Biochemist: The target is a MerR family transcriptional regulator from Bacillota: MRIKEVSKRFNVSITALRYYEKVGLFEDVNRVNGIREYEDKDIERLSLILTLKNIGLSNETILKYIELNEQGAHTKKQQIQVLKLERQKLLDSIHNQQKNIDSLDYLIYQLKDKEKIKHGEQK

The starting design is a 91-residue minibinder: GPDPTKDTDEEVRRVRVRKPDGSLYQIRVFLFRSAKTGKRLLIVGVHLIRDGRFLPVFGFAMRVEGDLEDAIRAALARAKFFIRQHNPGSQ

Predicted structure:
Amino acid sequence: MRIKEVSKRFNVSITALRYYEKVGLFEDVNRVNGIREYEDKDIERLSLILTLKNIGLSNETILKYIELNEQGAHTKKQQIQVLKLERQKLLDSIHNQQKNIDSLDYLIYQLKDKEKIKHGEQK
Amino acid sequence: GPDPTKDTDEEVRRVRVRKPDGSLYQIRVFLFRSAKTGKRLLIVGVHLIRDGRFLPVFGFAMRVEGDLEDAIRAALARAKFFIRQHNPGSQ
């Protein structure tokens, strides 16, 4: 499948496809008459790349996961460990943002309480 | 050559999904067959339809290892799962 059709079918820009190859998420894609020709192996790899990018994984983590996945079923525990580590990073980020929200809520409350005290003391 | 020397790629399913919040999505499913290996893949693209525009959201592929209609149902279920999780205000 040529790069333009891949772009249309997967809803991914040609620029992104070239970038994935440049950063090493793909092996060199075969060219026929100077045009990139994606084979079934490339299409399966692209699908996995897009799934993991949509979750927000870094290129480094995506490459590590894909290399494990391509080694076969004997690496399933390692694949799960990679995904669990990423899941924990997301949980930690959620907890930190909740702390930030709580801090903002307290500051907002303090400003509103100070304004109430000021007005209550006025005649 | 007499055998297919070229891959094939044809749209085999198109479905629109409306979420309770009113957002509207389109799922397109393409059947890709590799001439080299004979392997069949479903290639799935999902768009958010907003203000008459089709905004790309997500894409993936699945192997077809058995009945095609079963594979299409599984692909649609997977796409619908991602649509349920998608926040239309993002990307």

How does it sit?

Structural biologist: Its strands lie against the target's helices and adjoining loops. Binder Phe32, Leu41, Ile43 and Ala61 cover a patch around target Met1, Phe10 and Ile43, while binder Thr37, Lys39 and Arg63 meet an acidic edge formed by target Asp40 and Glu44. These structures, and all the changes in binding, are computed rather than measured.

Biochemist: What does Phe32Tyr/Phe58Leu do?

Structural biologist: Binder Phe32, on strand 2, rests against target Met1, Asp40 and Ile43, and Phe58, on strand 4, grazes target Phe10 and Asn11. The variant is predicted to destabilize the complex. Tyrosine keeps the same neighbors, and Leu58 makes a backbone hydrogen bond with target Asn11, so the contacts don't explain the loss.

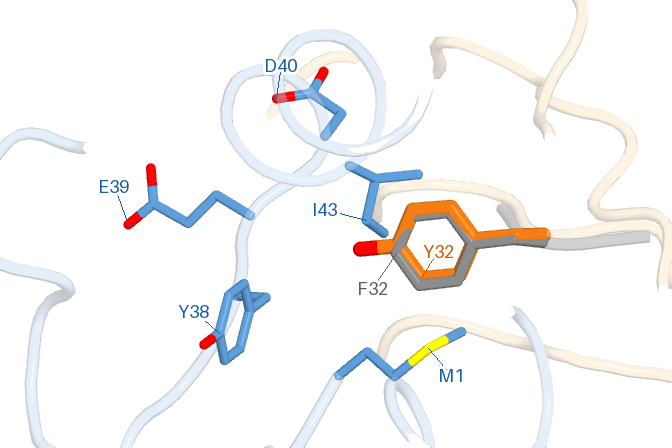
Phe32Tyr beside target Met1, Asp40 and Ile43, with the old side chain gray, the new one orange and target residues blue. These views use one predicted model apiece and draw its polar contacts as dashes; the text counts only contacts that most of the models share.

Biochemist: And Thr37Lys/Phe82Thr?

Structural biologist: Thr37, in a binder loop, hydrogen-bonds to target Asp40, while Phe82, on the binder's helix, just reaches target Asn54. The calculation strongly disfavors the pair and gives no reliable pose. Despite its complementary charge, lysine may be too long to replace threonine's hydrogen bond, though either substitution could be responsible.

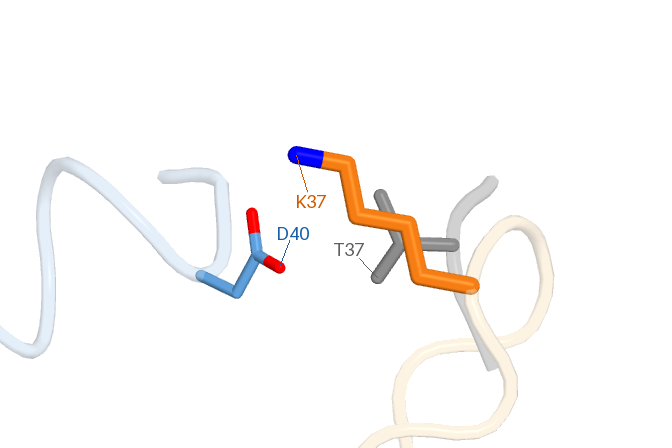
Thr37Lys beside target Asp40.

Biochemist: What about Leu41Pro/Phe58Met?

Structural biologist: Leu41, on binder strand 3, lies against target Asp40, Ile43 and Glu44, whereas binder Phe58 makes little contact. A large destabilization is predicted, leaving the binder's placement uncertain. Proline lacks a backbone amide hydrogen and plausibly disrupts the strand, but its effect isn't separated from methionine's.

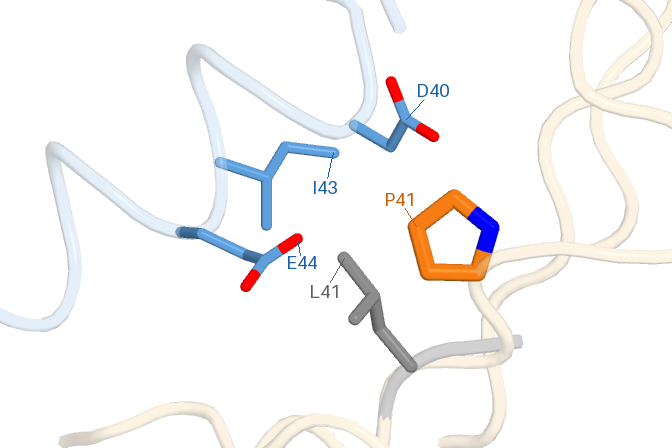
Leu41Pro laid onto the earlier pose, with target Asp40, Ile43 and Glu44.

Biochemist: How does Asp9Ile/Phe30Trp fare?

Structural biologist: Asp9, on binder strand 1, touches target Met1 and forms a salt bridge with target Arg9, but sits near the target's negative Glu5. Binder Phe30 also contacts that arginine. This variant is predicted to stabilize the complex and becomes the best design so far. Both new side chains rest against target Arg9. Relief of charge repulsion, a broader ring against the arginine, or both may outweigh the lost salt bridge.

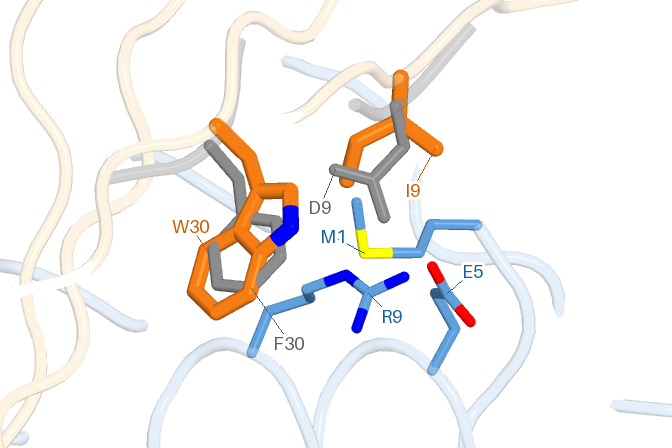
Asp9Ile/Phe30Trp with target Met1, Glu5 and Arg9.

Biochemist: From there, what about Ile9Glu/Gly45Tyr?

Structural biologist: Binder Ile9 contacts target Arg9, and Gly45, on strand 3, skims target Arg9 and Asn11. The pair is strongly disfavored, and no dependable arrangement emerges. Glutamate may restore repulsion with target Glu5, and tyrosine may not fit where glycine sits.

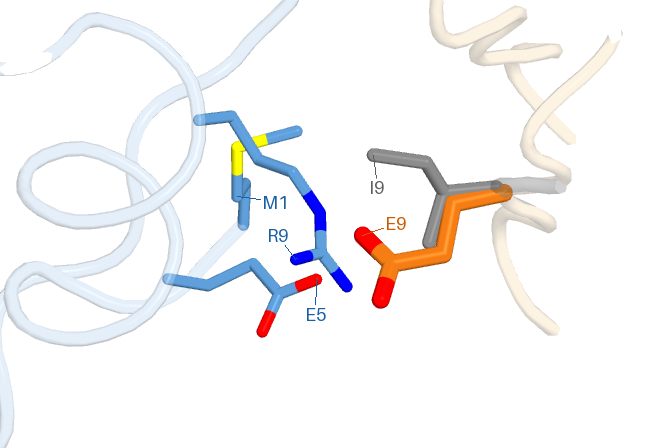
Ile9Glu laid onto the earlier pose, with target Met1, Glu5 and Arg9.

Biochemist: And Gly45Ala/Arg63Met?

Structural biologist: Alongside that same glycine, this changes Arg63 on binder strand 4, which forms a salt bridge with target Glu44. The complex is predicted to be much less stable, its geometry unresolved. Methionine cannot supply the charge, and even a methyl group might crowd position 45.

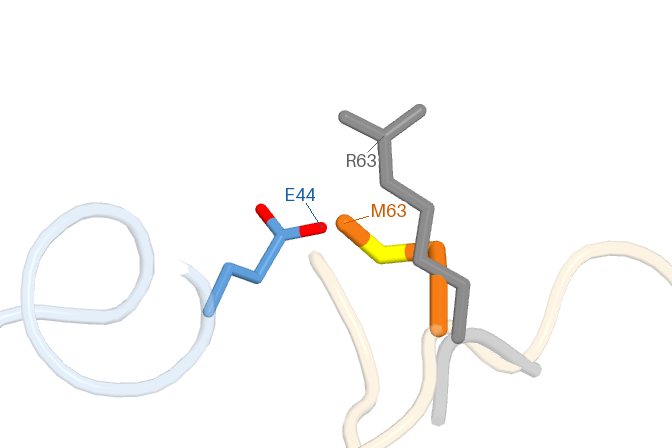
Arg63Met laid onto the earlier pose, with target Glu44.

Biochemist: What happens with Ala61Arg/Arg63Trp?

Structural biologist: Ala61, on binder strand 4, sits against target Phe10 and makes a backbone hydrogen bond with target Ser47, while Arg63 pairs with target Glu44. The calculation strongly disfavors this variant and cannot place it reliably. Arginine probably overfills alanine's space, and tryptophan cannot form the salt bridge.

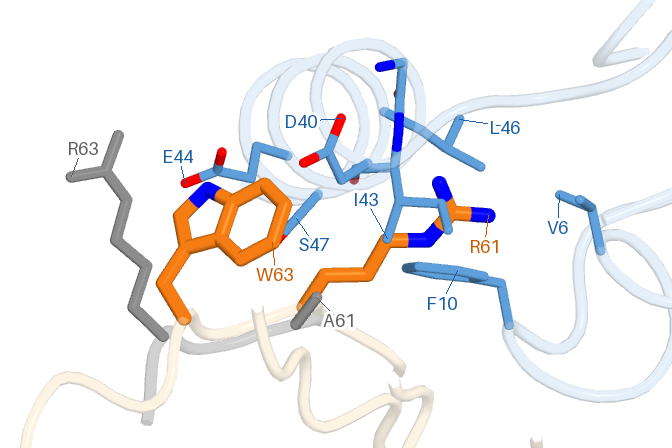
Ala61Arg/Arg63Trp laid onto the earlier pose, with target Phe10, Glu44 and Ser47.

Biochemist: And Val46Ile/Phe58His?

Structural biologist: In the best design so far, binder Val46, on strand 3, and Phe58 both make backbone hydrogen bonds with target Asn11. The pair is favored by the calculation and carried forward. Both bonds persist, and His58 also lies against target Leu50 and Asn54. That wider contact may help, or isoleucine may settle the strands; neither substitution is isolated.

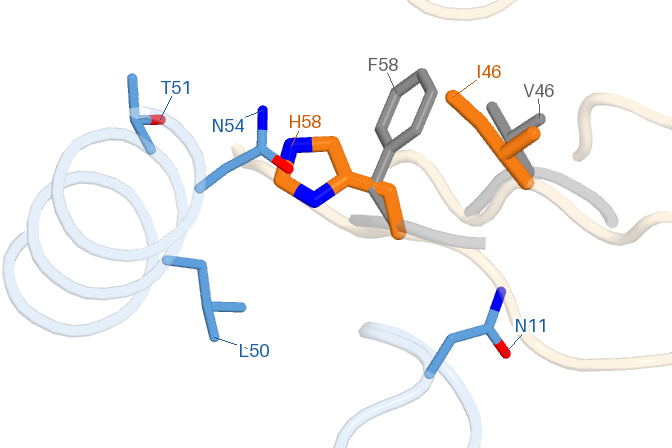
Val46Ile/Phe58His with target Asn11, Leu50, Thr51 and Asn54.

Biochemist: What does Phe60His/Arg63Asn do?

Structural biologist: Phe60, on binder strand 4, lightly brushes target Phe10 and Ser47, and Arg63 still pairs with target Glu44. The variant is predicted to destabilize the complex greatly, with no trustworthy pose. Asparagine is short and neutral, so the missing salt bridge is again a suspect, although histidine could also disturb the binder's own packing.

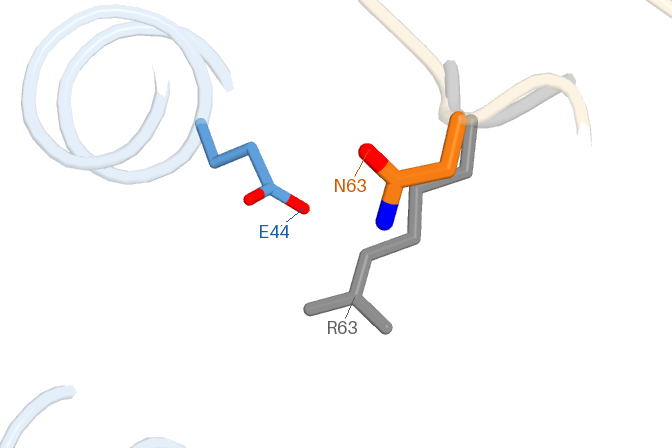
Arg63Asn laid onto the earlier pose, with target Glu44.

Biochemist: How about Phe32Trp/Lys39Arg?

Structural biologist: Binder Phe32 covers target Met1, Asp40 and Ile43, and Lys39, on strand 3, forms a salt bridge with target Glu44. Predicted stability is about unchanged, so neither is kept. Tryptophan covers the same residues, while arginine switches to target Asp40. Binder Asp7 gains a hydrogen bond to the backbone of target Met1, and binder His47 loses packing against target Asn11. These exchanges may cancel.

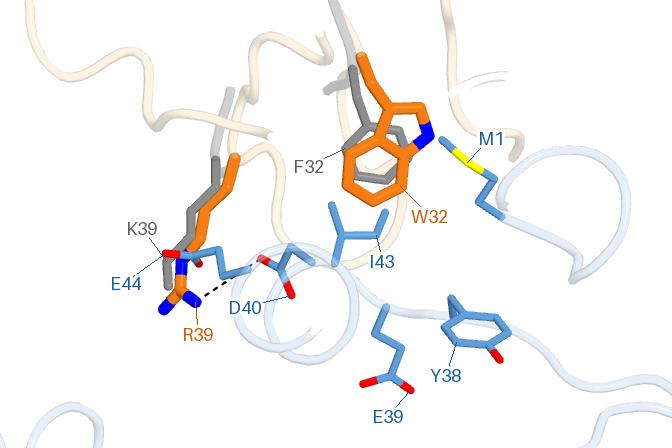
Phe32Trp/Lys39Arg with target Met1, Asp40, Ile43 and Glu44.

Biochemist: And Lys39His/Pro56Ala?

Structural biologist: Binder Lys39 pairs with target Glu44, and Pro56, on strand 4, leans on target Asn11. The calculation disfavors the variant. Ala56 keeps its contact, but His39 hydrogen-bonds to target Asp40 instead, and binder Arg63 loses packing against target Glu44. A looser hold on that glutamate may be the cost, as may losing proline's rigidity.

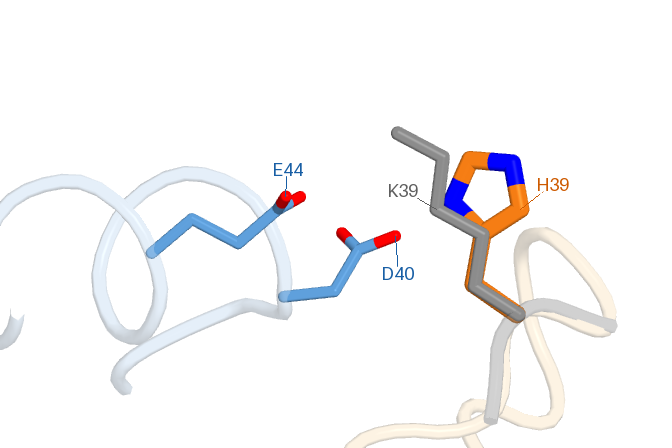
Lys39His with target Asp40 and Glu44.

Biochemist: What about Thr5Asn/Gly59Ala?

Structural biologist: Thr5, in a binder loop, has no consistent target contact, while Gly59, on strand 4, hydrogen-bonds backbone to backbone with target Phe10. The calculation is essentially indifferent, and the best design so far stands. Asn5 stays unengaged, and Ala59 packs against target Phe10 instead. That packing may offset the lost bond and three other lost contacts: binder Lys39, Ile43 and Ile46 with target Glu44, Arg9 and Asn11, respectively.

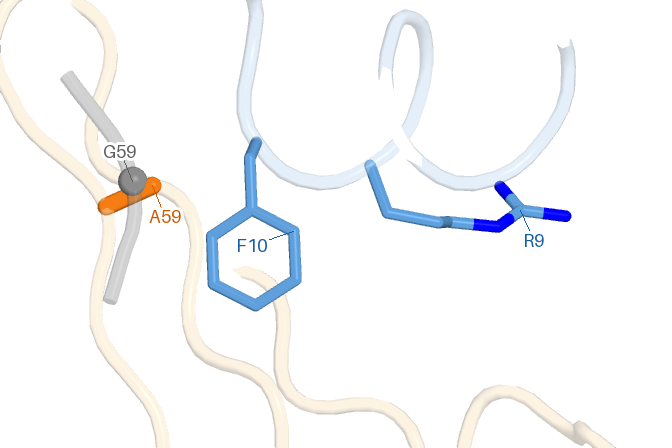
Gly59Ala with target Arg9 and Phe10.

Biochemist: How does Ile9Thr/His58Phe fare?

Structural biologist: Binder Ile9 touches target Arg9, and His58 meets target Asn11, Leu50 and Asn54. Predicted to stabilize the complex, this variant becomes the best design so far. Thr9 rests against target Met1, while Phe58 keeps all of histidine's contacts, so those don't require histidine. Phenylalanine may suit the nonpolar leucine better, and threonine may suit a polar neighborhood without adding negative charge.

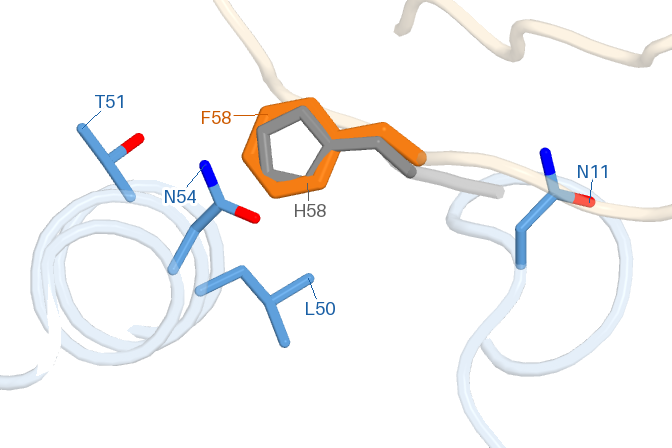
His58Phe with target Asn11, Leu50, Thr51 and Asn54.

Biochemist: And Asp7Asn/His47Asn?

Structural biologist: Asp7, in a binder loop, lies near the like-charged target Glu37, and His47, on strand 3, hydrogen-bonds to target Asn11. Predicted stability hardly moves, and the pair isn't retained. Asn7 hydrogen-bonds to target Glu39, and Asn47 preserves histidine's bond. Perhaps water already screens the repulsion at that loop.

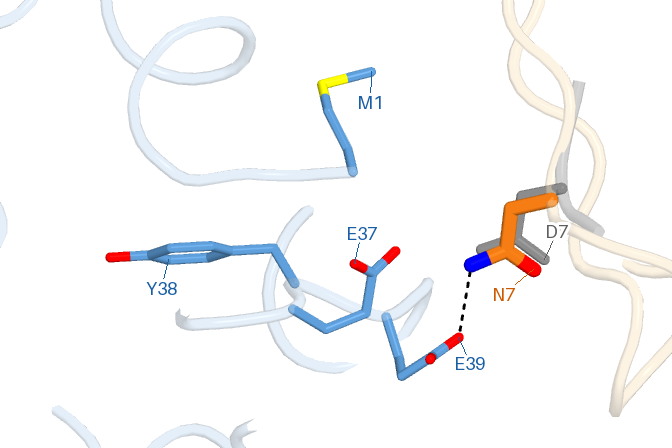
Asp7Asn with target Met1, Glu37, Tyr38 and Glu39.

Biochemist: What happens with Trp30Asp/Ala61Phe?

Structural biologist: Binder Trp30 lies against target Arg9, and Ala61 against target Phe10. The variant is heavily disfavored, with no convincing placement. Aspartate could pair with arginine but gives up the broad ring, and phenylalanine, like arginine earlier, may be too large for position 61.

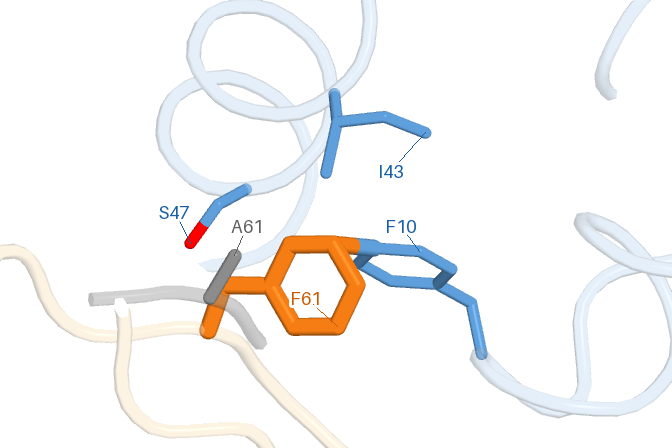
Ala61Phe laid onto the earlier pose, with target Phe10, Ile43 and Ser47.

Biochemist: And Trp30Gln/Arg78Tyr?

Structural biologist: Binder Trp30 covers target Arg9, while Arg78, on the binder's helix, hydrogen-bonds to target Thr51. The pair is predicted to destabilize the complex. Gln30 touches and hydrogen-bonds to target Arg9, Tyr78 scarcely reaches target Thr51, and binder Thr9 shifts from target Met1 to Arg9. Losing the tryptophan ring, the helix's hydrogen bond, or both probably outweighs the new bond.

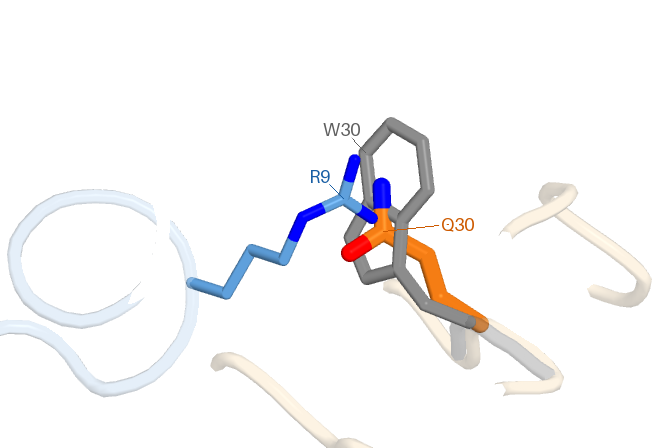
Trp30Gln beside target Arg9.

Biochemist: Which design ranks highest overall?

Structural biologist: The one carrying Asp9Thr/Phe30Trp/Val46Ile, with position 58 back to phenylalanine. The calculation strongly favors it over the start and models its interface with confidence. Its sequence is: GPDPTKDTTEEVRRVRVRKPDGSLYQIRVWLFRSAKTGKRLLIVGIHLIRDGRFLPVFGFAMRVEGDLEDAIRAALARAKFFIRQHNPGSQ

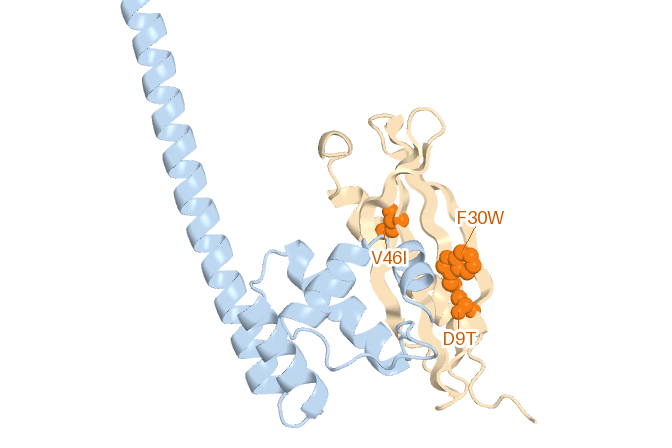
The whole final complex, with the target pale blue, the binder pale orange and side chains that differ from the start as orange spheres.

Biochemist: So what does this target want from a binder?

Structural biologist: The predictions favor a nonpolar center, with binder Phe32, Leu41 and Ile43 over the patch around target Met1, Phe10 and Ile43. Around it, they favor a broad aromatic ring at binder position 30 against target Arg9, a neutral residue at 9, and phenylalanine at 58 against target Leu50 and Asn54. Binder Ile46, Phe58 and Gly59 supply backbone hydrogen bonds with target Asn11 and Phe10.

On the polar side, the favored design keeps a short hydrogen-bond donor at binder position 37 for target Asp40, positive charges at 39 and 63 for target Glu44, and Arg78 for target Thr51. Because the substitutions come in pairs, each preference is an inference. With that caution, the predictions argue against proline in strand 3, negative charge at binder position 9, enlarging binder Gly45 or Ala61, and removing the charge of binder Arg63.